User: How can a nanobody cover exposed aromatic and aliphatic side chains while satisfying the polar groups around them? That is the problem on this RelE/ParE family toxin from Dysgonomonas.

Target: MKVVYHRNVAEYLNELVDILYDKEYFGFKEFAYDYVDWIFEQIELSIHRKVKKQAPRHFEKYSQGLSYVVYKRNSNTSWYVFFLKQEDTYLIFYIGNNHNCAQYF

Starting nanobody: DVQLVESGGGSVQAGGSLRLSCAASGKTSNIILMGWFRQAPGKEREGVAAGDRDGGSTYYADSVKGRFTVSLDNAENTVYLQMNSLKPEDTALYYCAALSLFGTAGGPLEAFLYWGQGTQVTVSS

Modelled complex:
């Protein structure tokens, strides 16, 4: 199994690390890496075992025919991961949290 | 919007203990981290301690490690700071803070840090 991230997703995750390093947002380096590593770990360890669903039409602007899975981080926060599966490869086209995604379901 | 209400500040002698608490209300679903900053007179505000909302990991400034413990009650959207072995240099205005994360890949990443009004901690010799 192979996971490949679209450039926009990779850039988003890098930007997130930069923000979480910022002392204005506490600046704990370990948190910045732990948070982003959690997202990567959930995808890479378990996306093949998750029940995939067809993404709503709203998300076709990122790619046609997307599937998605949901990862709960806590009781109030969920991460939506949108992908195409081609053979043994998962192409991650979009990620978002419930604030940005739930309204379209 | 998130509202933060702190309590538990006060005066103690060096070596003493205090426990701060802070309850969050409002749009708390996007909070990923809750914790504490402090600002002493003439100094810049600094992060002290914070906890990840899913209850797993906690993080501390070097100056407080081993003395302060942060904990979260996610059901009550409340963060605590147990401060032990207090020193005069811990004297500061302590602010509860909550970090909310919005935004998605390909769109603007938005992070907002919400603040309480602060509670004074004074440690005398």

Advisor: Generally, by fitting nonpolar side chains closely together and giving buried polar groups hydrogen-bond partners. All structures and binding effects here are computed, not measured, and may be mistaken. Numbering is sequential along each chain, not an antibody scheme.

User: In CDR3, L101 lies against target L16, Y35 and W79. Its backbone hydrogen-bonds to target N97, and that of G103 to target Y12 and N100. Is L101Y/G103L neutral for binding?

Advisor: No, it is predicted to be detrimental. No reliable complex emerges. Added bulk may crowd the loop, but neither change is isolated.

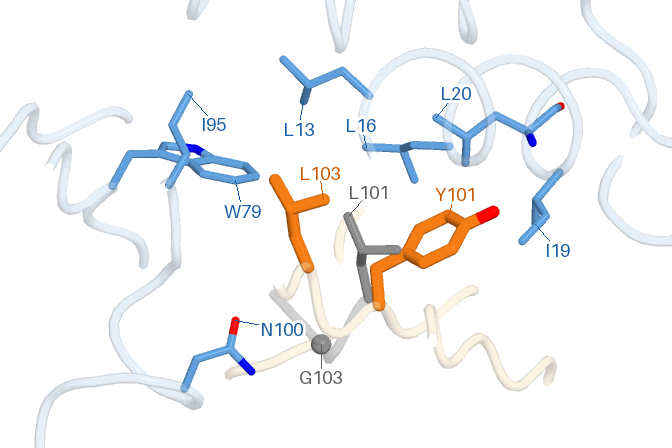
L101Y/G103L near target L16, W79 and N100, with old side chains gray, new ones orange and target residues blue. Throughout, dashed lines are the polar contacts of just the one model drawn; the text follows the consensus of the predictions, so the two can differ.

User: In CDR2, D52 touches target F31 and forms a salt bridge with R73. Binder L109 meets target Y12, E15, L16 and I19, while binder G55 and P108 lack steady contacts. Characterise the effect of D52S/G55V/P108R/L109I.

Advisor: Favourable: predicted binding improves, and this becomes the working design. S52 keeps target F31 without the salt bridge, I109 keeps the same partners, and R108 has none. V55 reaches target D34, Y35 and W38, so added burial may contribute.

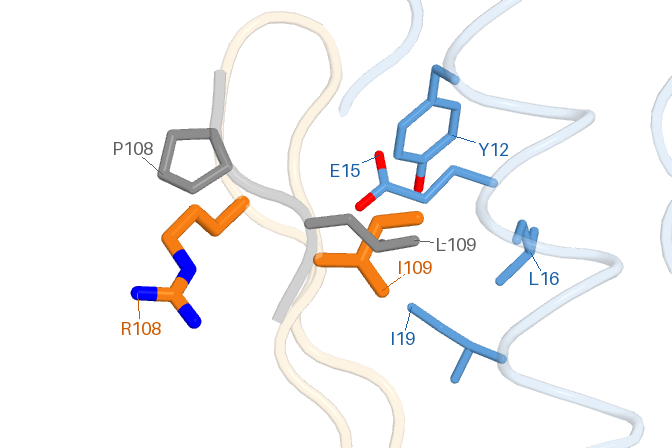
L109I and P108R beside target Y12, E15, L16 and I19.

User: L33 in CDR1 rests on target F26 and F31. Sort L33F into stronger binder, weaker binder or no change.

Advisor: A much weaker binder, as modelled, with no dependable pose. A rigid ring probably cannot fit where leucine does, even among aromatic partners.

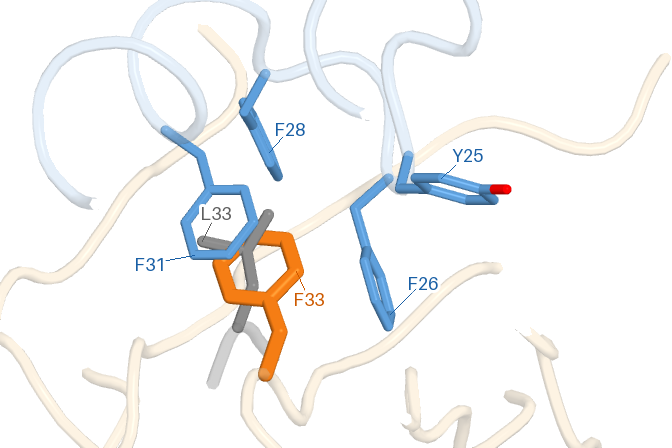
L33F among target F26, F28 and F31.

User: Neither G56 in CDR2 nor F112 in CDR3 steadily touches the target. Quick check on G56N/F112R: gain, loss or wash?

Advisor: A predicted gain, and both are kept. N56 only grazes target N74, and R112 makes no steady contact. Binder R53 now engages target N74 and N76, while binder D54 loses a salt bridge to target R73. The benefit may come indirectly, through CDR2 settling differently.

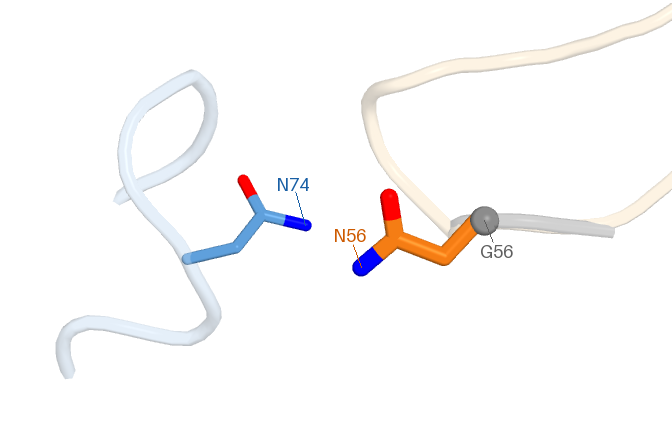
G56N near target N74, with the earlier binder superposed on the variant's pose.

User: S57 in CDR2 just brushes target D34. What happens to binding with S57G?

Advisor: Computed binding increases, so G57 joins the working design. It has no steady contact, though binder L101 gains target I19. The contacts explain little; glycine may ease the CDR2 turn.

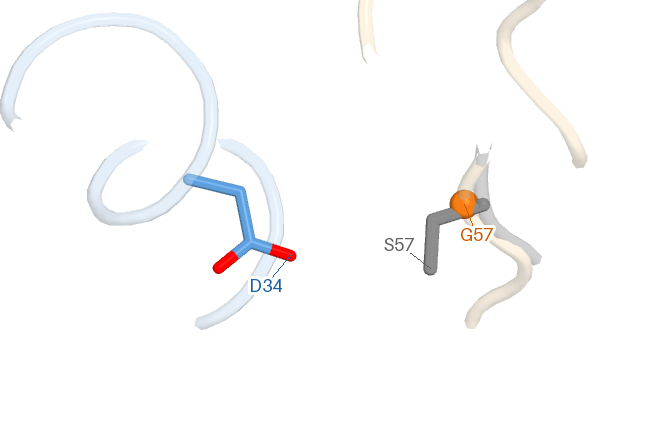
S57G near target D34.

User: Binder I109 lies on the target helix at Y12, E15, L16 and I19, with a backbone hydrogen bond to E15. Might I109Y bind more poorly?

Advisor: No, it is expected to bind better and is carried forward. Y109 spans target L16 and N100, while binder L101 trades target I19 for L16, Y35 and H99. The long ring seems to bridge the helix and the facing loop, reseating CDR3.

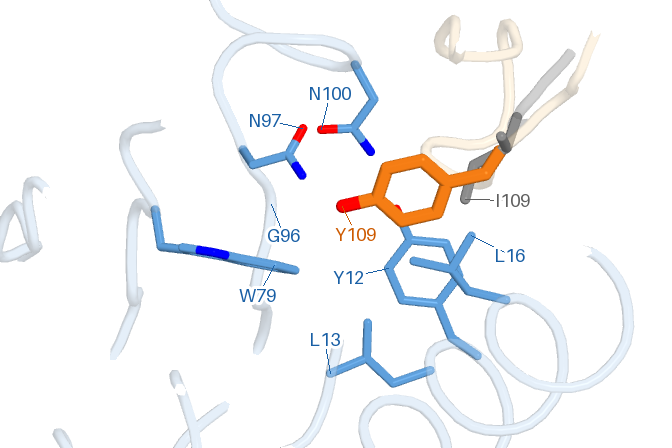
I109Y among target Y12, L16, W79 and N100.

User: A50 in CDR2 sits against target F26 and F28. Is A50Y a neutral change?

Advisor: No, it is detrimental in the prediction. Y50 adds target F31 and a hydrogen bond to the F28 backbone, but binder V55 loses target D34 and binder A111 loses target Y25. Accommodating the ring probably disturbs packing elsewhere.

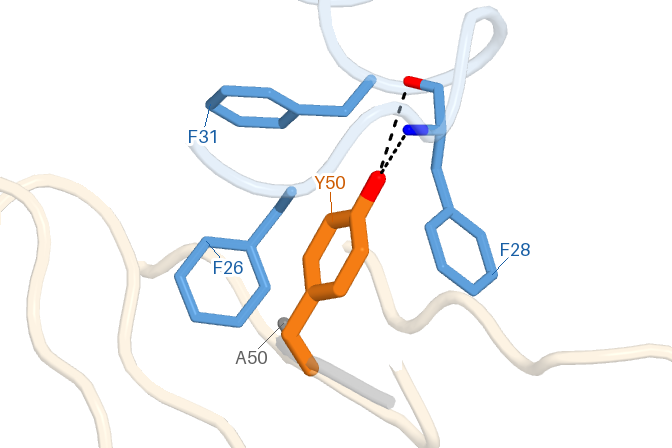
A50Y against target F26, F28 and F31.

User: The backbone of G107 in CDR3 hydrogen-bonds to target Y94 and N100. How would you characterise G107N?

Advisor: Very unfavourable: predicted binding suffers greatly. N107 leans on target Y94, but both bonds disappear, as does one from binder A105 to target K61. Glycine likely permits the backbone shape these bonds need.

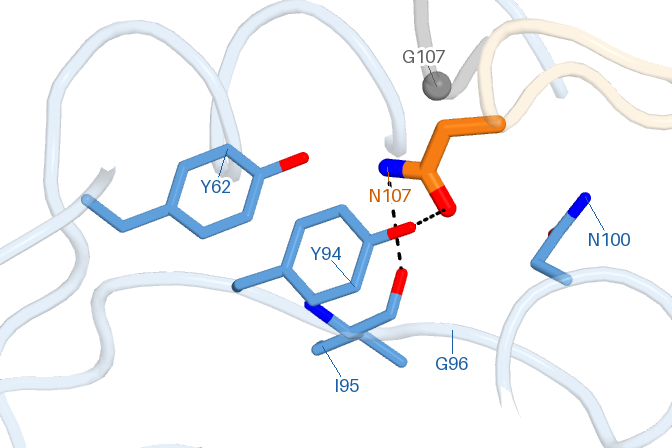
G107N beside target Y94 and N100.

User: Binder S52 touches target F31, and binder G107 still has those two bonds. Where does S52L/G107K belong: stronger, weaker or unchanged?

Advisor: Far weaker, by prediction, with no trustworthy placement. Losing G107 could suffice, given the previous variant, so leucine's own effect is unknown.

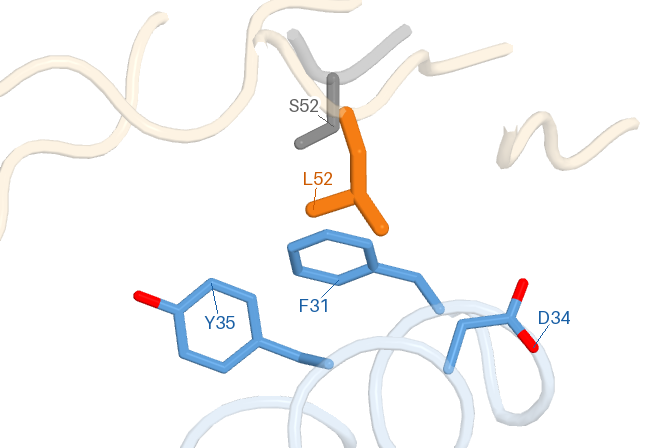
S52L near target F31, D34 and Y35, overlaid on the working design's pose.

User: In CDR1, M34 and G35 skim target F26. In CDR3, L99 contacts target Y25, and L101 target L16, Y35 and H99. Is M34V/G35Y/L99F/L101Q a gain, loss or wash?

Advisor: A large predicted loss, leaving the binding geometry uncertain. Two new rings may crowd the interface while glutamine weakens hydrophobic packing, but their shares cannot be separated.

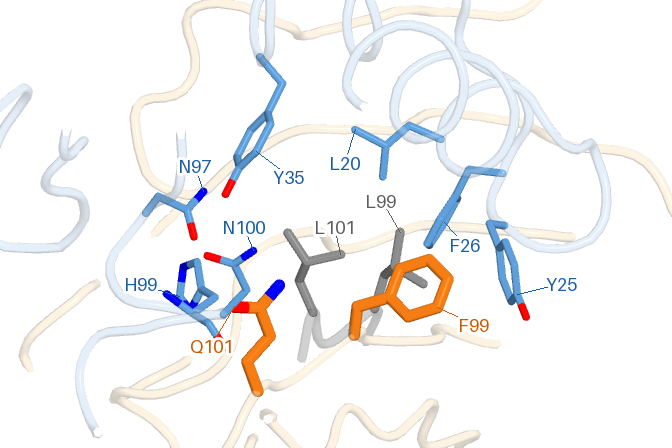
L101Q and L99F near target Y25, F26, Y35 and H99, overlaid on the working design's pose.

User: What happens with L99F alone, replacing the leucine against target Y25?

Advisor: Modelled binding decreases, although F99 reaches target I19, L20 and F26 as well as Y25. The contacts do not explain the loss; the larger ring may fit only with strain.

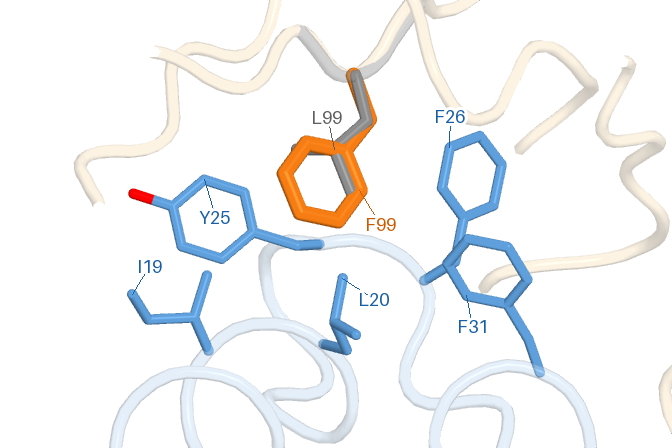
L99F among target I19, L20, Y25 and F26.

User: Binder S29 and G35 lightly touch target H99 and F26, respectively. Binder L33 meets target F26 and F31, and Y59 in CDR2 covers target F28, E30, F31 and D34, hydrogen-bonding to the last. Might S29T/L33M/G35Y/Y59G bind more poorly?

Advisor: Yes, much poorer binding is expected. G59 merely grazes target F28 and F31, M33 retains only target F31, and binder T29 and Y35 make glancing contacts. Uncovering the aromatic patch is a plausible cause, though no single change can be blamed.

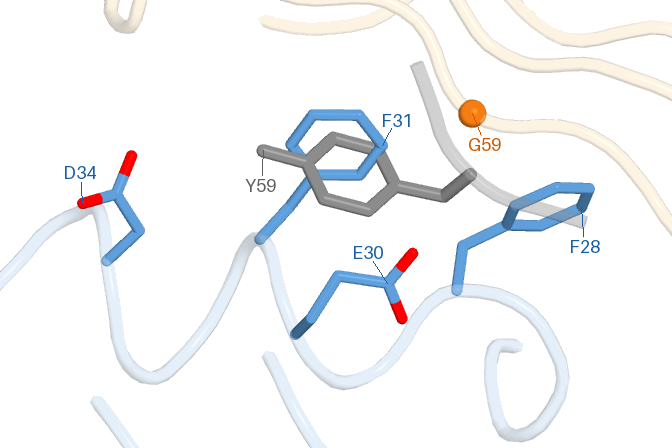
Y59G beside target F28, E30, F31 and D34.

User: F102 in CDR3 has only marginal contact with target H99 and N100. Is F102Y neutral?

Advisor: No, it is predicted to be strongly detrimental. Y102 has the same faint contacts, so they offer no explanation for the hydroxyl's cost.

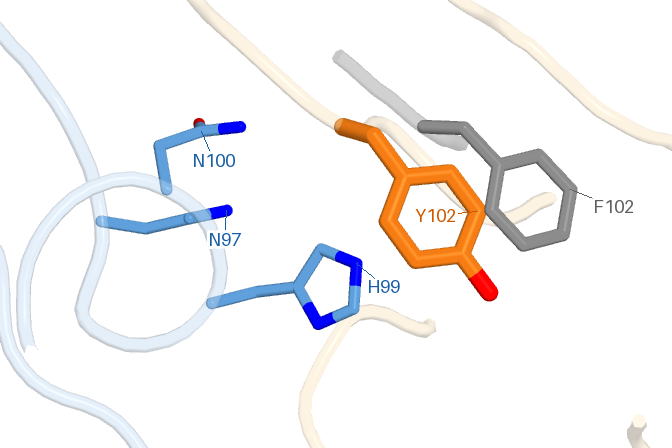
F102Y near target N97, H99 and N100.

User: Binder S29 brushes target H99, and binder N30 hydrogen-bonds to it. V55 contacts target F31, D34, Y35 and R73, and Y109 bridges target L16 and N100. Characterise S29F/N30S/V55L/Y109P.

Advisor: Highly unfavourable for computed binding. F29 meets target H99 and L55 swaps target R73 for W38, but S30 loses the hydrogen bond and P109 contacts only the helix around target L16. The lost bond and bridge may both matter.

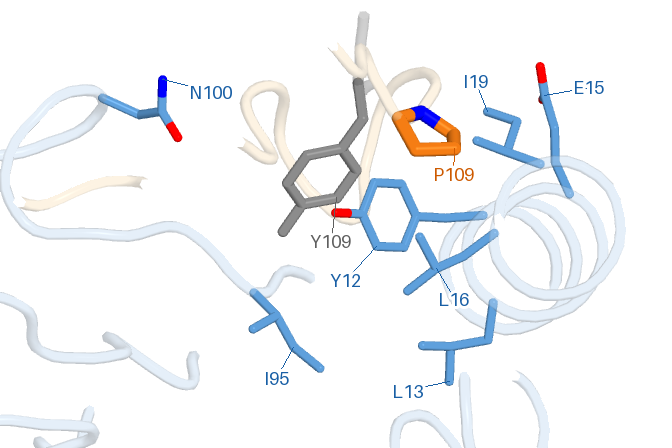
Y109P near target Y12, E15, L16, I19 and N100.

User: Binder G35 skims target F26, and binder G103 shares a backbone-to-backbone hydrogen bond with target H99. Sort G35Y/G103T: stronger, weaker or unchanged?

Advisor: Much weaker, the prediction says. T103 rests on target N100 without that bond, and the new tyrosine grazes target L20 and Y25. Binder L33 and A50 both lose target F26. Either glycine may mark a spot with little room.

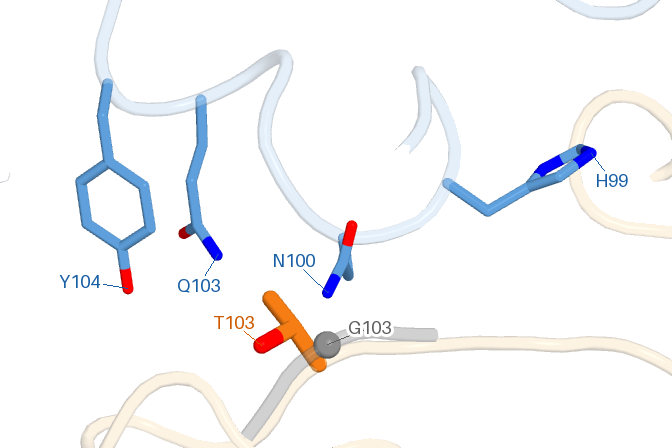
G103T beside target H99 and N100.

User: S52G removes the binder serine against target F31. Gain, loss or wash?

Advisor: A heavy predicted loss, with no convincing complex. Serine may supply close packing or restrain CDR2 in a way glycine cannot.

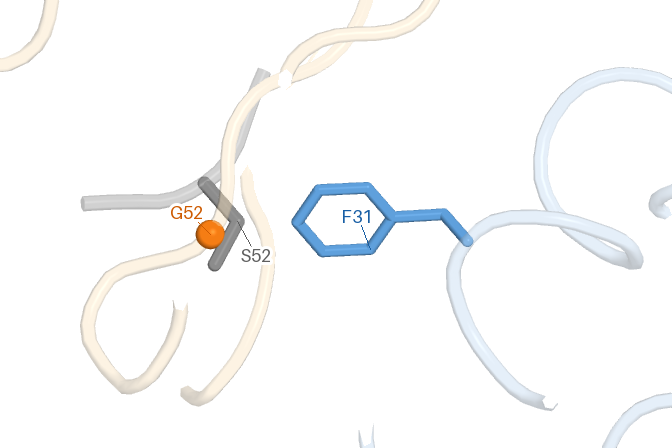
S52G beside target F31.

User: D54 in CDR2 hydrogen-bonds to target Y35, T77 and H99, and through its backbone to N74. In CDR3, L99 meets target Y25, F102 brushes target H99 and N100, and Y109 spans target L16 and N100. What happens with D54L/L99I/F102S/Y109T?

Advisor: Predicted binding drops sharply, and no pose is reliable. Leucine cannot make aspartate's side-chain hydrogen bonds, which may contribute, but two CDR3 rings also disappear.

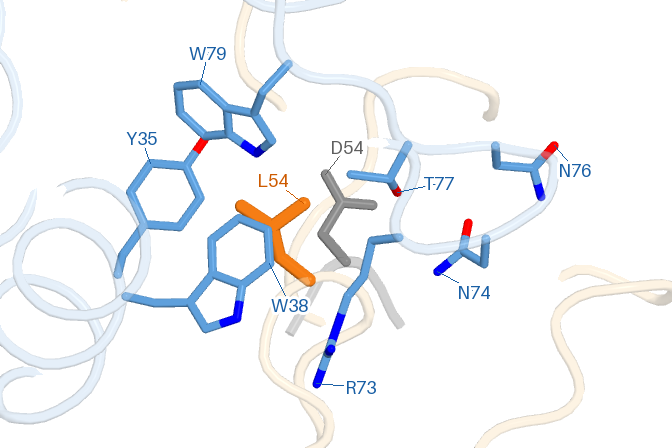
D54L among target Y35, R73, N74 and T77.

User: Might Y109A alone, removing the binder ring between target L16 and N100, bind more poorly?

Advisor: Yes, far poorer binding is expected. A109 sits on target Y12, E15 and L16 without reaching N100, and binder R53 loses target N74 and N76. Leucine, isoleucine and proline here also contact only the helix, which supports the idea that tyrosine's bridge matters.

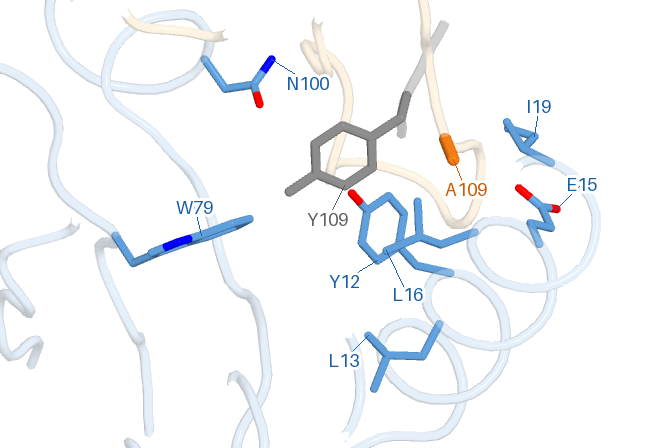
Y109A near target Y12, E15, L16 and N100.

User: Which design comes out best overall?

Advisor: The working design carrying D52S/G55V/G56N/S57G/P108R/L109Y/F112R. It is predicted to bind far better than the start, with a confidently modelled interface.

Its sequence: DVQLVESGGGSVQAGGSLRLSCAASGKTSNIILMGWFRQAPGKEREGVAAGSRDVNGTYYADSVKGRFTVSLDNAENTVYLQMNSLKPEDTALYYCAALSLFGTAGGRYEARLYWGQGTQVTVSS

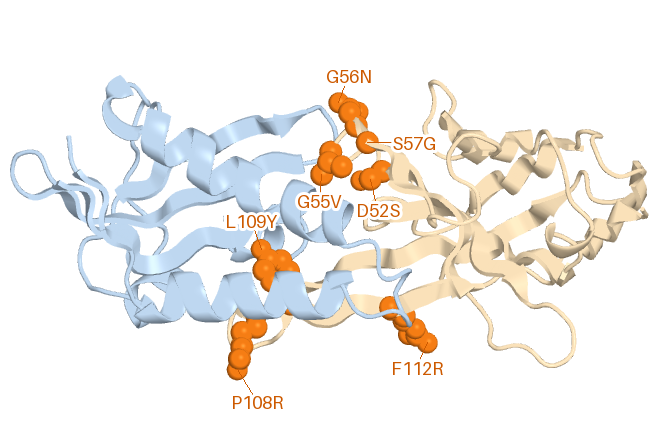
The final complex, with the target pale blue, the binder pale orange and side chains that differ from the start as orange spheres.

User: What does this target want from a binder?

Advisor: The predictions favour covering target Y25, F26, F28 and F31 with aliphatic L33, A50 and L99, small S52, and aromatic F37 and Y59. Binder I32, V55 and L101 extend that nonpolar cover over target Y35, and tyrosine at binder 109 links target L16 to N100.

Around this packing, the favoured design pairs polar groups: binder D54 with target Y35, T77 and H99, binder N30 with target H99, and binder R108 with target E15. Glycine suits binder 103 and 107, whose backbones bond to the target, and also 57.

The predictions argue against rings at binder 33, 50 or 99, even when they add contacts, and against glycine at 52, tyrosine in place of F102, a side chain at 107, or shrinking Y109.